Shaping a minibinder against a Perkinsela leucine-rich repeat protein

The target is a leucine-rich repeat protein from Perkinsela sp. CCAP 1560/4, possibly just one domain of it. The site spans a row of strands and their neighboring loops, where a few aromatic side chains sit among many polar and acidic ones.

Target sequence: MVVDGLPATMKDLRLSNNQFIGEISLESLPERLQYLDIANNQLSGAICLTSLPPALIQLFLEGNHFEGSLDLTQLPTTLQSIQLCDNIFSGTIDLGHLPPTVSHLSASNNNLSGTLRVPPSVQFTREGNTKLTLEFMPEKELF

The starting design is a helical minibinder of 87 residues: MSEEEIKKIFDEFYKYADEEIKKVMDNPKSSIQDLYDLKEYLDEKFDELFEELRKKGADEETRDEYLREFVRRWDKALLEYLRRQFQ

Folding the sequences together gives this model.
């Protein structure tokens, strides 16, 4: 699935709850895009998150068949939430370079693995990744 | 315990969880922190419920199956809340 030729002034792209299939590239999306929702389709393959639109605030990718590893080290500094749950993402993830604006990140029900530190400013959901462990528990569970 | 008995017990938990989530989602004074506070409470109830079923022979594979469904329901509510912020 190729998403190009969109108006340069577009701020919202809402394609959720359809039956789109195949791979998608997010590299050619309009630079003023603030809201991207492609959740709940049958999209597959790897997805690159290092070339997202620089004004992006909300990213909904949940409920697809996305696979492969995640690089969350180059997210736009405007991003507030990114939703990755209910896919087949694998490998480790690094939350040490999240923009300070990110407050909500769900990665539940994937195939993520390894040991992970969660910044205290981020509400992070990870249940259903049986090989994923937290290095430091949330503050209210440390005692 | 039969698989049917276990399913019935978790169906009651999901019904309870859905009702509590709906109370938060329908309250216009609620914040997203209220949803996360509720999740913490429901997580504790899920763990208590499974510990009782573990004593009756339920295994970790069964726990993982029902946990994934619980989290899927929770995520659906959270993601609906987040979408409302950008309508």
């Amino acid at each position: 699935m190729v998403v190009d030729g969109l108006p340069a002034t577009m701020k919202d792209l809402r394609l959720s709850n359809n039956q789109f299939i195949g791979e998608i590239s997010l590299e050619s999306l309009p630079e003023r895009l603030q809201y991207l929702d492609i959740a709940n389709n049958q999209l597959s393959g790897a997805i690159c998150l290092t070339s997202l639109p620089p004004a992006l605030i909300q990213l909904f990718l949940e409920g697809n068949h996305f696979e492969g590893s995640l690089d969350l080290t180059q997210l736009p500094t405007t991003l507030q939430s990114i939703q990755l749950c209910d896919n087949i993402f694998s490998g480790t993830i690094d939350l040490g370079h999240l923009p300070p604006t990110v407050s909500h990140l769900s990665a539940s029900n994937n195939n993520l693995s390894g040991t992970l530190r969660v910044p205290p400013s981020v509400q992070f959901t990870r249940e259903g990744n049986t090989k994923l462990t937290l290095e430091f528990m949330p503050e209210k569970e440390l005692f | 315990m039969s698989e049917e008995e276990i399913k019935k017990i978790f169906d009651e938990f999901y019904k309870y969880a859905d009702e509590e989530i709906k109370k938060v989602m329908d309250n216009p004074k609620s914040s997203i922190q209220d949803l996360y506070d509720l999740k913490e409470y429901l997580d504790e109830k899920f763990d208590e419920l499974f510990e009782e079923l573990r004593k009756k022979g339920a295994d970790e594979e069964t726990r993982d199956e029902y946990l994934r469904e619980f989290v899927r329901r929770w995520d659906k509510a959270l993601l609906e809340y987040l979408r409302r912020q950008f309508q």

Helices 2 and 3 of the binder face the site. Each candidate adds substitutions to the best binder so far, called the template. All structures here are computed models, and all outcomes are predictions drawn from them, not measurements.

1. Binder Y36, in helix 2, hydrogen bonds to target H104, while binder F86, in helix 3, rests against target Y35, I57 and Q58. Where does a candidate with Y36→H and F86→L stand relative to the starting design? Far behind in predicted binding. No reliable complex emerges. Shrinking two aromatic contacts may remove too much surface, though their effects cannot be separated.

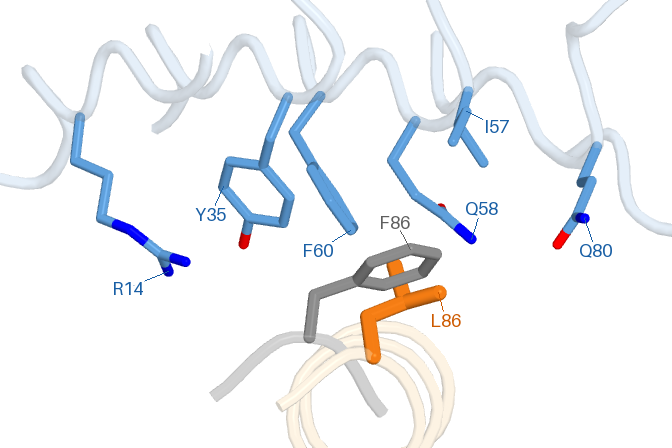
F86→L on the earlier pose near target Y35, I57 and Q58, with the old side chain gray, the new one orange and target residues blue. These views use one predicted model apiece and draw its polar contacts as dashes; a bond that most other predictions lack is treated as absent in the text.

2. In helix 3, R68→F replaces an arginine lying against target N109, and F86→W enlarges the ring beside target Y35. Is it fair to call this a better binder? No, it is predicted to bind far worse. The model settles on no convincing placement, so there are no new contacts to show which substitution is responsible.

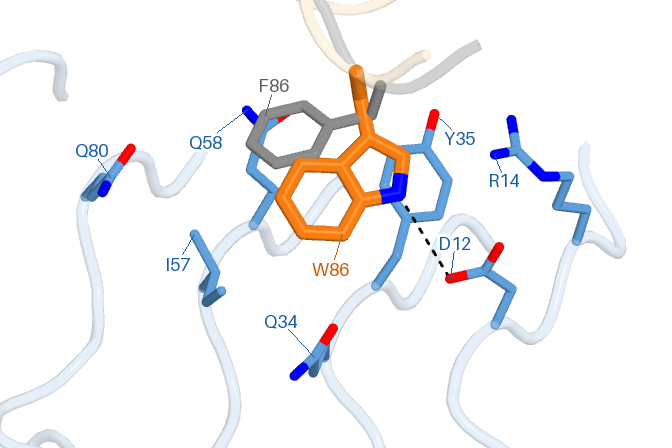
F86→W among target D12, Q34, Y35, I57 and Q58.

3. Binder E40, in helix 2, only grazes target K140, and binder L79, in helix 3, leans on target E62 and Q83. Do E40→S and L79→R compromise recognition? Yes, predicted recognition suffers. The arginine gains a salt bridge to target E62, but binder K39 loses its bridge to target E127, and binder R68 its backbone hydrogen bond to target N109. The local gain seems to come at a cost elsewhere.

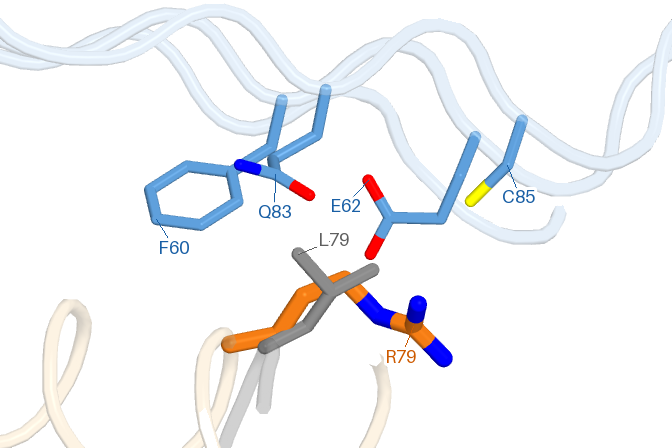
L79→R beside target F60, E62 and Q83.

4. I32→V alters a helix 2 contact with target H104. In helix 3, D64→E and L67→M alter contacts with target T130 and E127 respectively, and R72→I replaces a residue skimming target D86 and N109. How does this candidate compare with the template? Its predicted binding falls far behind. With four changes and no dependable complex, the cause stays open.

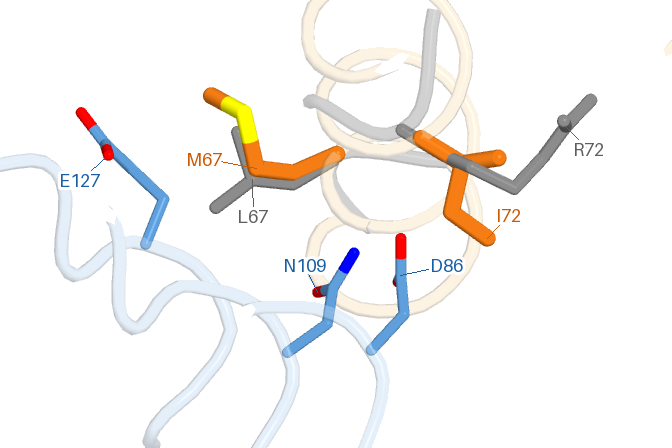
R72→I and L67→M on the earlier pose, near target D86, N109 and E127.

5. In helix 3, binder V71 touches target E127, while binder L78 has no lasting partner. Would you agree that V71→M and L78→F make a better binder? The prediction agrees, and this becomes the template. Methionine reaches target S108 and T125 as well as E127, and phenylalanine brushes target H104. The extra reach plausibly outweighs a lost hydrogen bond between binder D75 and target S106.

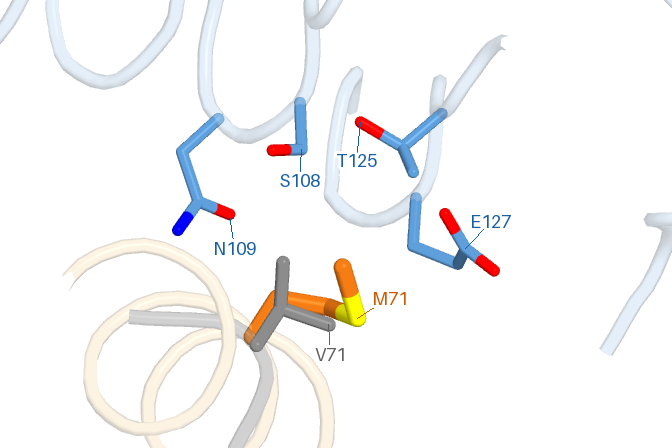
V71→M with target S108, T125 and E127.

6. Binder I32 now lightly touches target H104, and binder F86 meets target R14, Y35 and Q58. Do I32→V and F86→W compromise recognition? No, predicted recognition improves, and both are kept. Tryptophan spreads across target Q34, Y35, I57 and Q58 and hydrogen bonds to D12, while valine's contact stays faint. The broad ring with its NH donor probably supplies the gain, which casts suspicion on R68→F in candidate 2, although the template differed there.

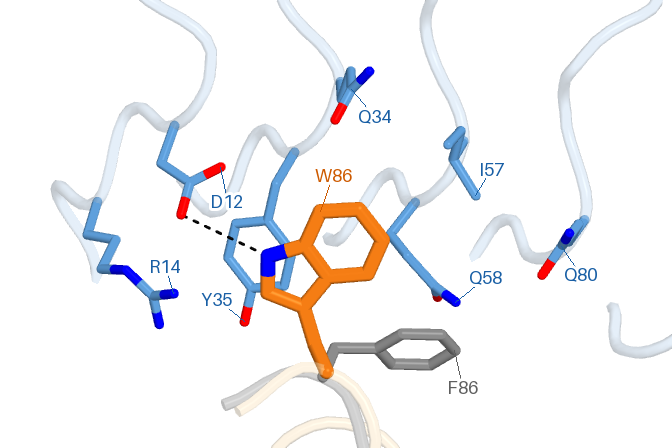
F86→W with target D12, R14, Q34, Y35 and Q58.

7. I6→V changes a helix 1 residue with no regular target contact, and L79→N replaces the leucine against target E62 and Q83. Where does this pair stand? Far behind the template in predicted binding. The binder docks differently, with the asparagine beside target R14, L15 and N18. Losing the leucine may loosen the original fit in this setting, or valine may disturb the binder's own packing.

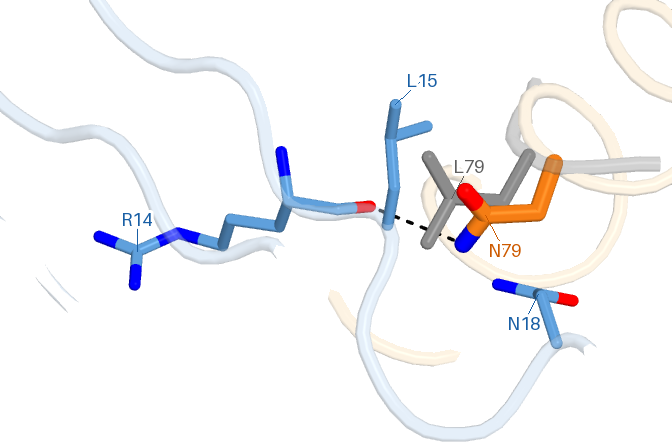
L79→N near target R14, L15 and N18, with the old binder laid onto the new pose.

8. L79→N again replaces the contact with target E62 and Q83, now alongside K8→A in helix 1 and Y81→K in helix 3, both off the interface. Can we say this candidate binds better? No, it is expected to bind far worse. The binder again relocates, bringing the asparagine against target L15 and N18. The shared substitution is a suspect, but neither candidate tests it alone.

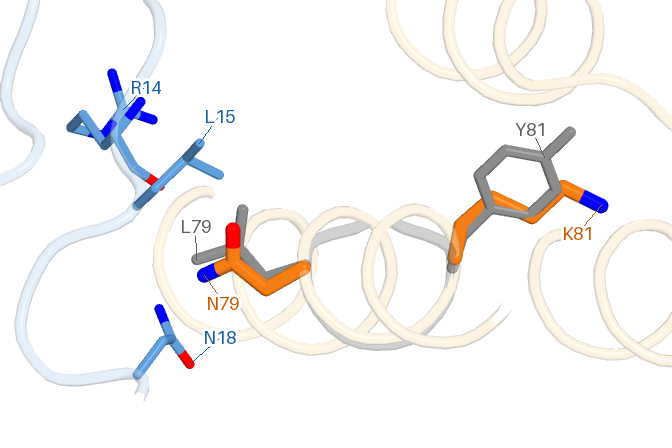
L79→N and Y81→K with target R14, L15 and N18, the old binder overlaid on the new pose.

9. Binder R72 skims target D86 and N109, and binder W86 covers the patch around target Y35. Do R72→Q and W86→Q compromise recognition? Yes, severely in the prediction, which finds no trustworthy pose. Glutamine can donate a hydrogen bond as tryptophan does, but probably cannot replace its flat surface. Removing a positive charge near target D86 may also matter.

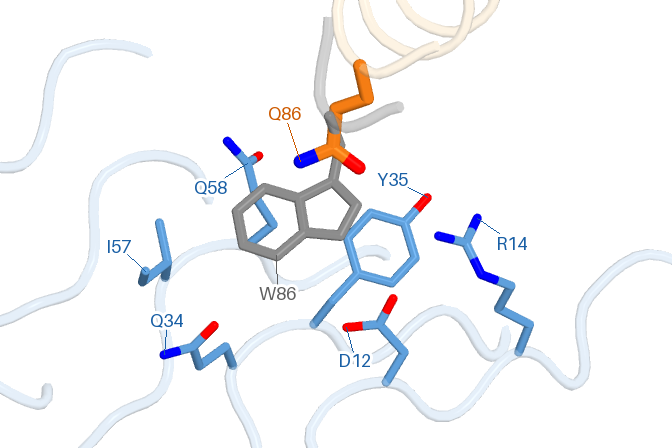
W86→Q on the earlier pose, among target D12, Y35, I57 and Q58.

10. R72→Q, beside target D86 and N109, now accompanies L82→M, which replaces a helix 3 leucine resting on target F60 and H104. Where does this leave predicted binding? Far behind the template's, with no clear docking arrangement. Every candidate that changes binder R72 so far has fared badly, so it may matter more than its light contacts suggest, though other substitutions always accompany it.

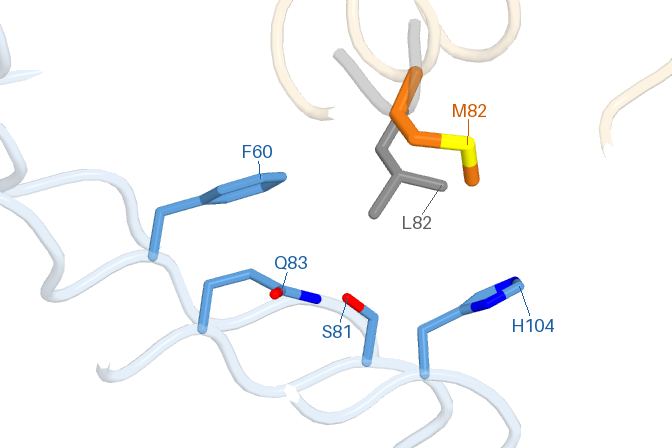
L82→M on the earlier pose, near target F60, Q83 and H104.

11. D43→S removes a helix 2 acid close to target E127, and L79→N changes the contact with target E62 and Q83. E3→A in helix 1 and Y81→K affect residues off the interface. Would you call this a better binder? Yes, it is predicted to bind better, and all four substitutions enter the template. Asparagine now hydrogen bonds to target E62. Binder Q33 gains a hydrogen bond to target Q123, and binder Y36 trades target H104 for the backbone of F124. Since L79→N and Y81→K also appear in candidate 8, context evidently matters: serine may relieve enough repulsion at target E127 to hold the binder in place.

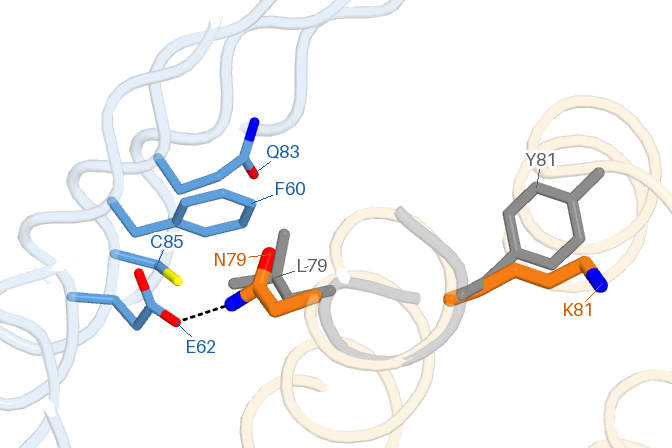
L79→N and Y81→K with target F60, E62 and Q83.

12. W86→Y changes the ring lying on target Q34, Y35, I57 and Q58. With it come E52→P in helix 2, A58→V in a loop and E65→K in helix 3, none at a steady contact. Is recognition compromised? Yes, modelled recognition is far poorer. The binder shifts, placing the tyrosine by target V2 and D4. Proline may distort helix 2, so the tyrosine need not be to blame.

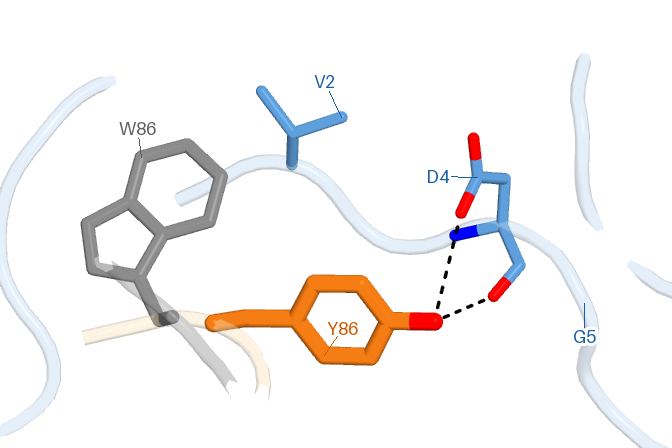
W86→Y near target V2, D4 and G5, with the old binder laid onto the new pose.

13. F78→L, N79→P and W86→Y alter contacts with target H104, E62 and the Y35 patch respectively, while K29→D changes a loop residue off the interface. Where does this candidate stand? About level in predicted binding, so the template stays. Tyrosine hydrogen bonds to target Q58 and Q80, proline sits against F60, E62 and Q83, and leucine grazes T125. The new contacts may roughly repay those lost.

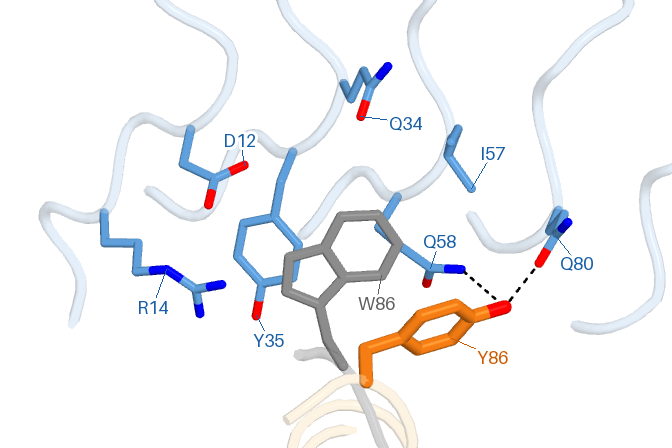
W86→Y with target Y35, Q58 and Q80.

14. Binder Y36 meets target Q123 and the F124 backbone, and binder F78 rests on target H104. Is it true that Y36→S and F78→H improve binding? No, predicted binding is about equal, and neither is kept. Serine hydrogen bonds to target Q123, histidine makes only faint contacts, and binder L82 picks up target H104. A large ring at position 36 appears dispensable here.

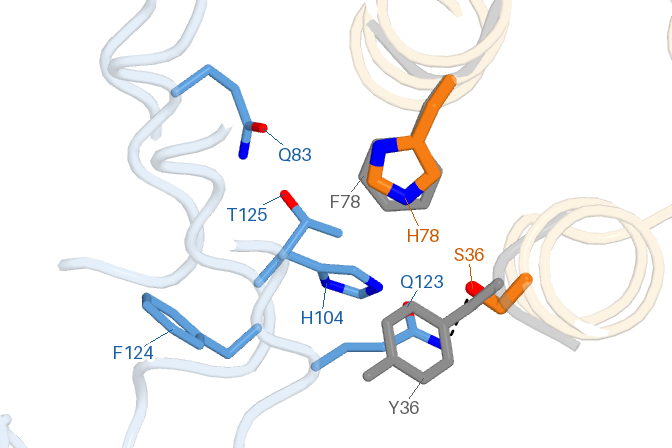
Y36→S and F78→H with target H104, Q123 and F124.

15. In helix 3, D64→L and W74→L change contacts with target T130 and T125, while R83→H replaces an arginine that forms salt bridges with target D37 and E62. Does this compromise recognition? Yes, predicted recognition drops sharply, and no credible complex forms. Histidine is shorter and mostly uncharged, so losing those bridges is a likely contributor.

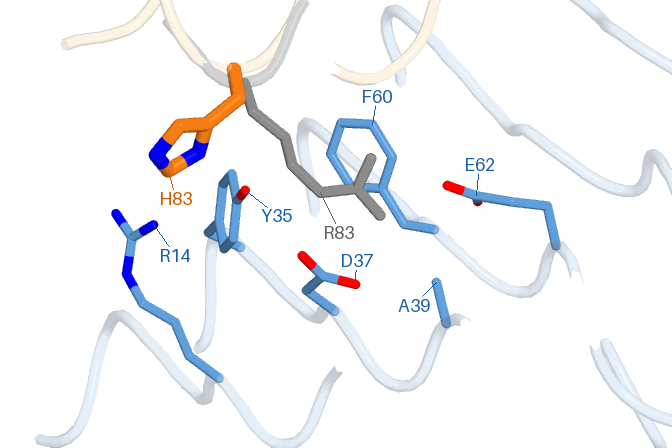
R83→H on the earlier pose, near target D37, F60 and E62.

16. Y36→H changes the contact with target Q123 and F124, F78→Y the one with H104, and L82→N the one with F60 and Q83. How does the candidate place against the template? Behind it in predicted binding. Tyrosine gains a hydrogen bond to target Q123, but histidine loses the bond to F124, and the new asparagine touches only F60. A polar amide may suit that aromatic surface less well than leucine.

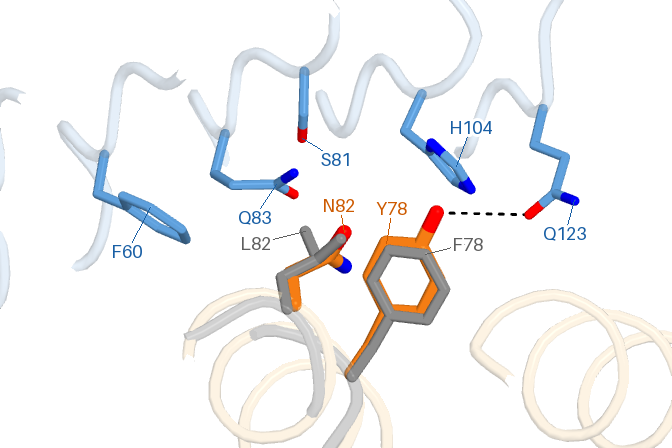
L82→N and F78→Y with target F60, Q83, H104 and Q123.

17. Binder L82 lies against target F60 and Q83, and binder R83 pairs with target D37 and E62. Would you agree that L82→M and R83→S give a better binder? The prediction disagrees: it binds far worse. The pose changes, with methionine against target L6 and L15 and serine just reaching N18 and F20. As in candidate 15, the missing arginine may have been an anchor, although L82→M also features in candidate 10.

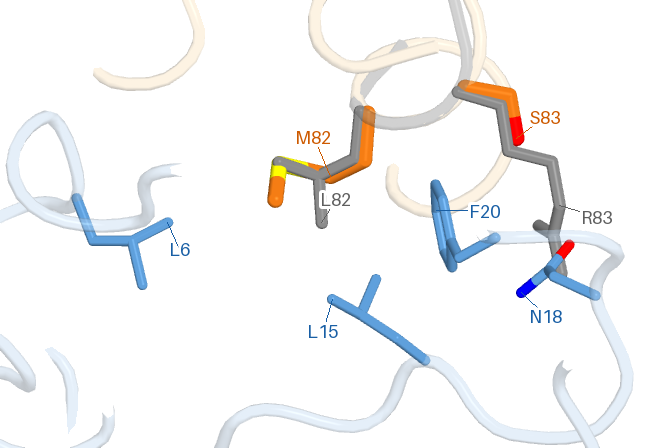
L82→M and R83→S near target L6, L15, N18 and F20, with the old binder laid onto the new pose.

18. In helix 2, V32→Y and Q33→N change contacts with target H104 and Q123. In helix 3, D75→Q replaces an acid that hydrogen bonds to target S108 but sits near target D86. Do they compromise recognition? No, predicted recognition improves, and all three are kept. Glutamine hydrogen bonds to target Q83, S108 and T125, while the other two retain their partners. Swapping a repelled charge for a longer, neutral amide is the likeliest explanation, though it is not tested alone.

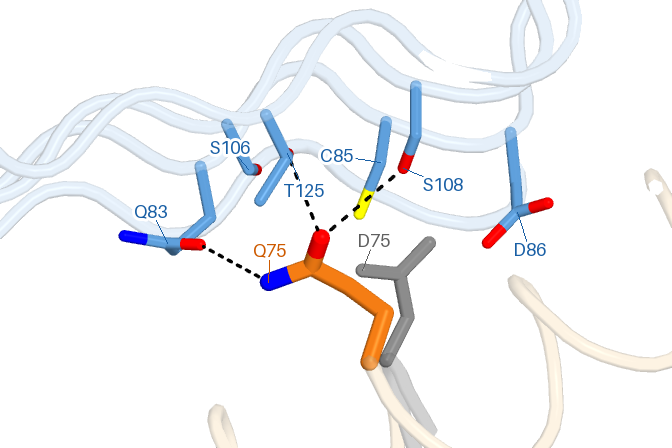
D75→Q among target Q83, D86, S108 and T125.

Candidate 18 is the best design overall, with a confidently modelled interface and far better predicted binding than the start. It carries E3→A, I32→Y, Q33→N, D43→S, V71→M, D75→Q, L78→F, L79→N, Y81→K and F86→W.

Final sequence: MSAEEIKKIFDEFYKYADEEIKKVMDNPKSSYNDLYDLKEYLSEKFDELFEELRKKGADEETRDEYLREFMRRWQKAFNEKLRRQWQ

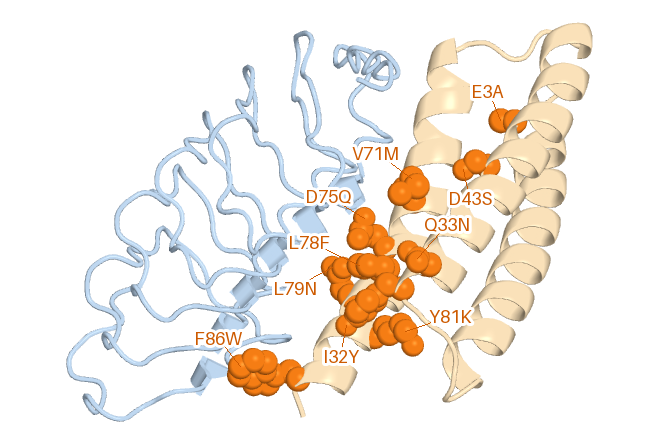
The final complex, with the target pale blue, the binder pale orange and side chains that differ from the start as orange spheres.

The predictions favor an interface carried mainly by helix 3, though substitutions always come in groups, so each preference is an inference. At binder position 86 they favor a large aromatic on the target Y35 patch, especially tryptophan. Position 83 calls for arginine to pair with target D37 and E62, and position 82 for leucine against target F60. Neutral amides at 75 and 79 suit the polar middle of the site, the latter only in some backgrounds, while methionine at 71 and phenylalanine at 78 extend the packing.

On helix 2, the favored design has lysine at 39 and a neutral residue at 43 near target E127, tyrosine at 32 against target H104, and an amide at 33 for target Q123. The predictions argue against placing acids at binder positions 43 and 75, dropping the ring at 86, or putting proline at 52. They also counsel keeping the binder's arginines at 68, 72 and 83, since every candidate that replaces one falls far behind.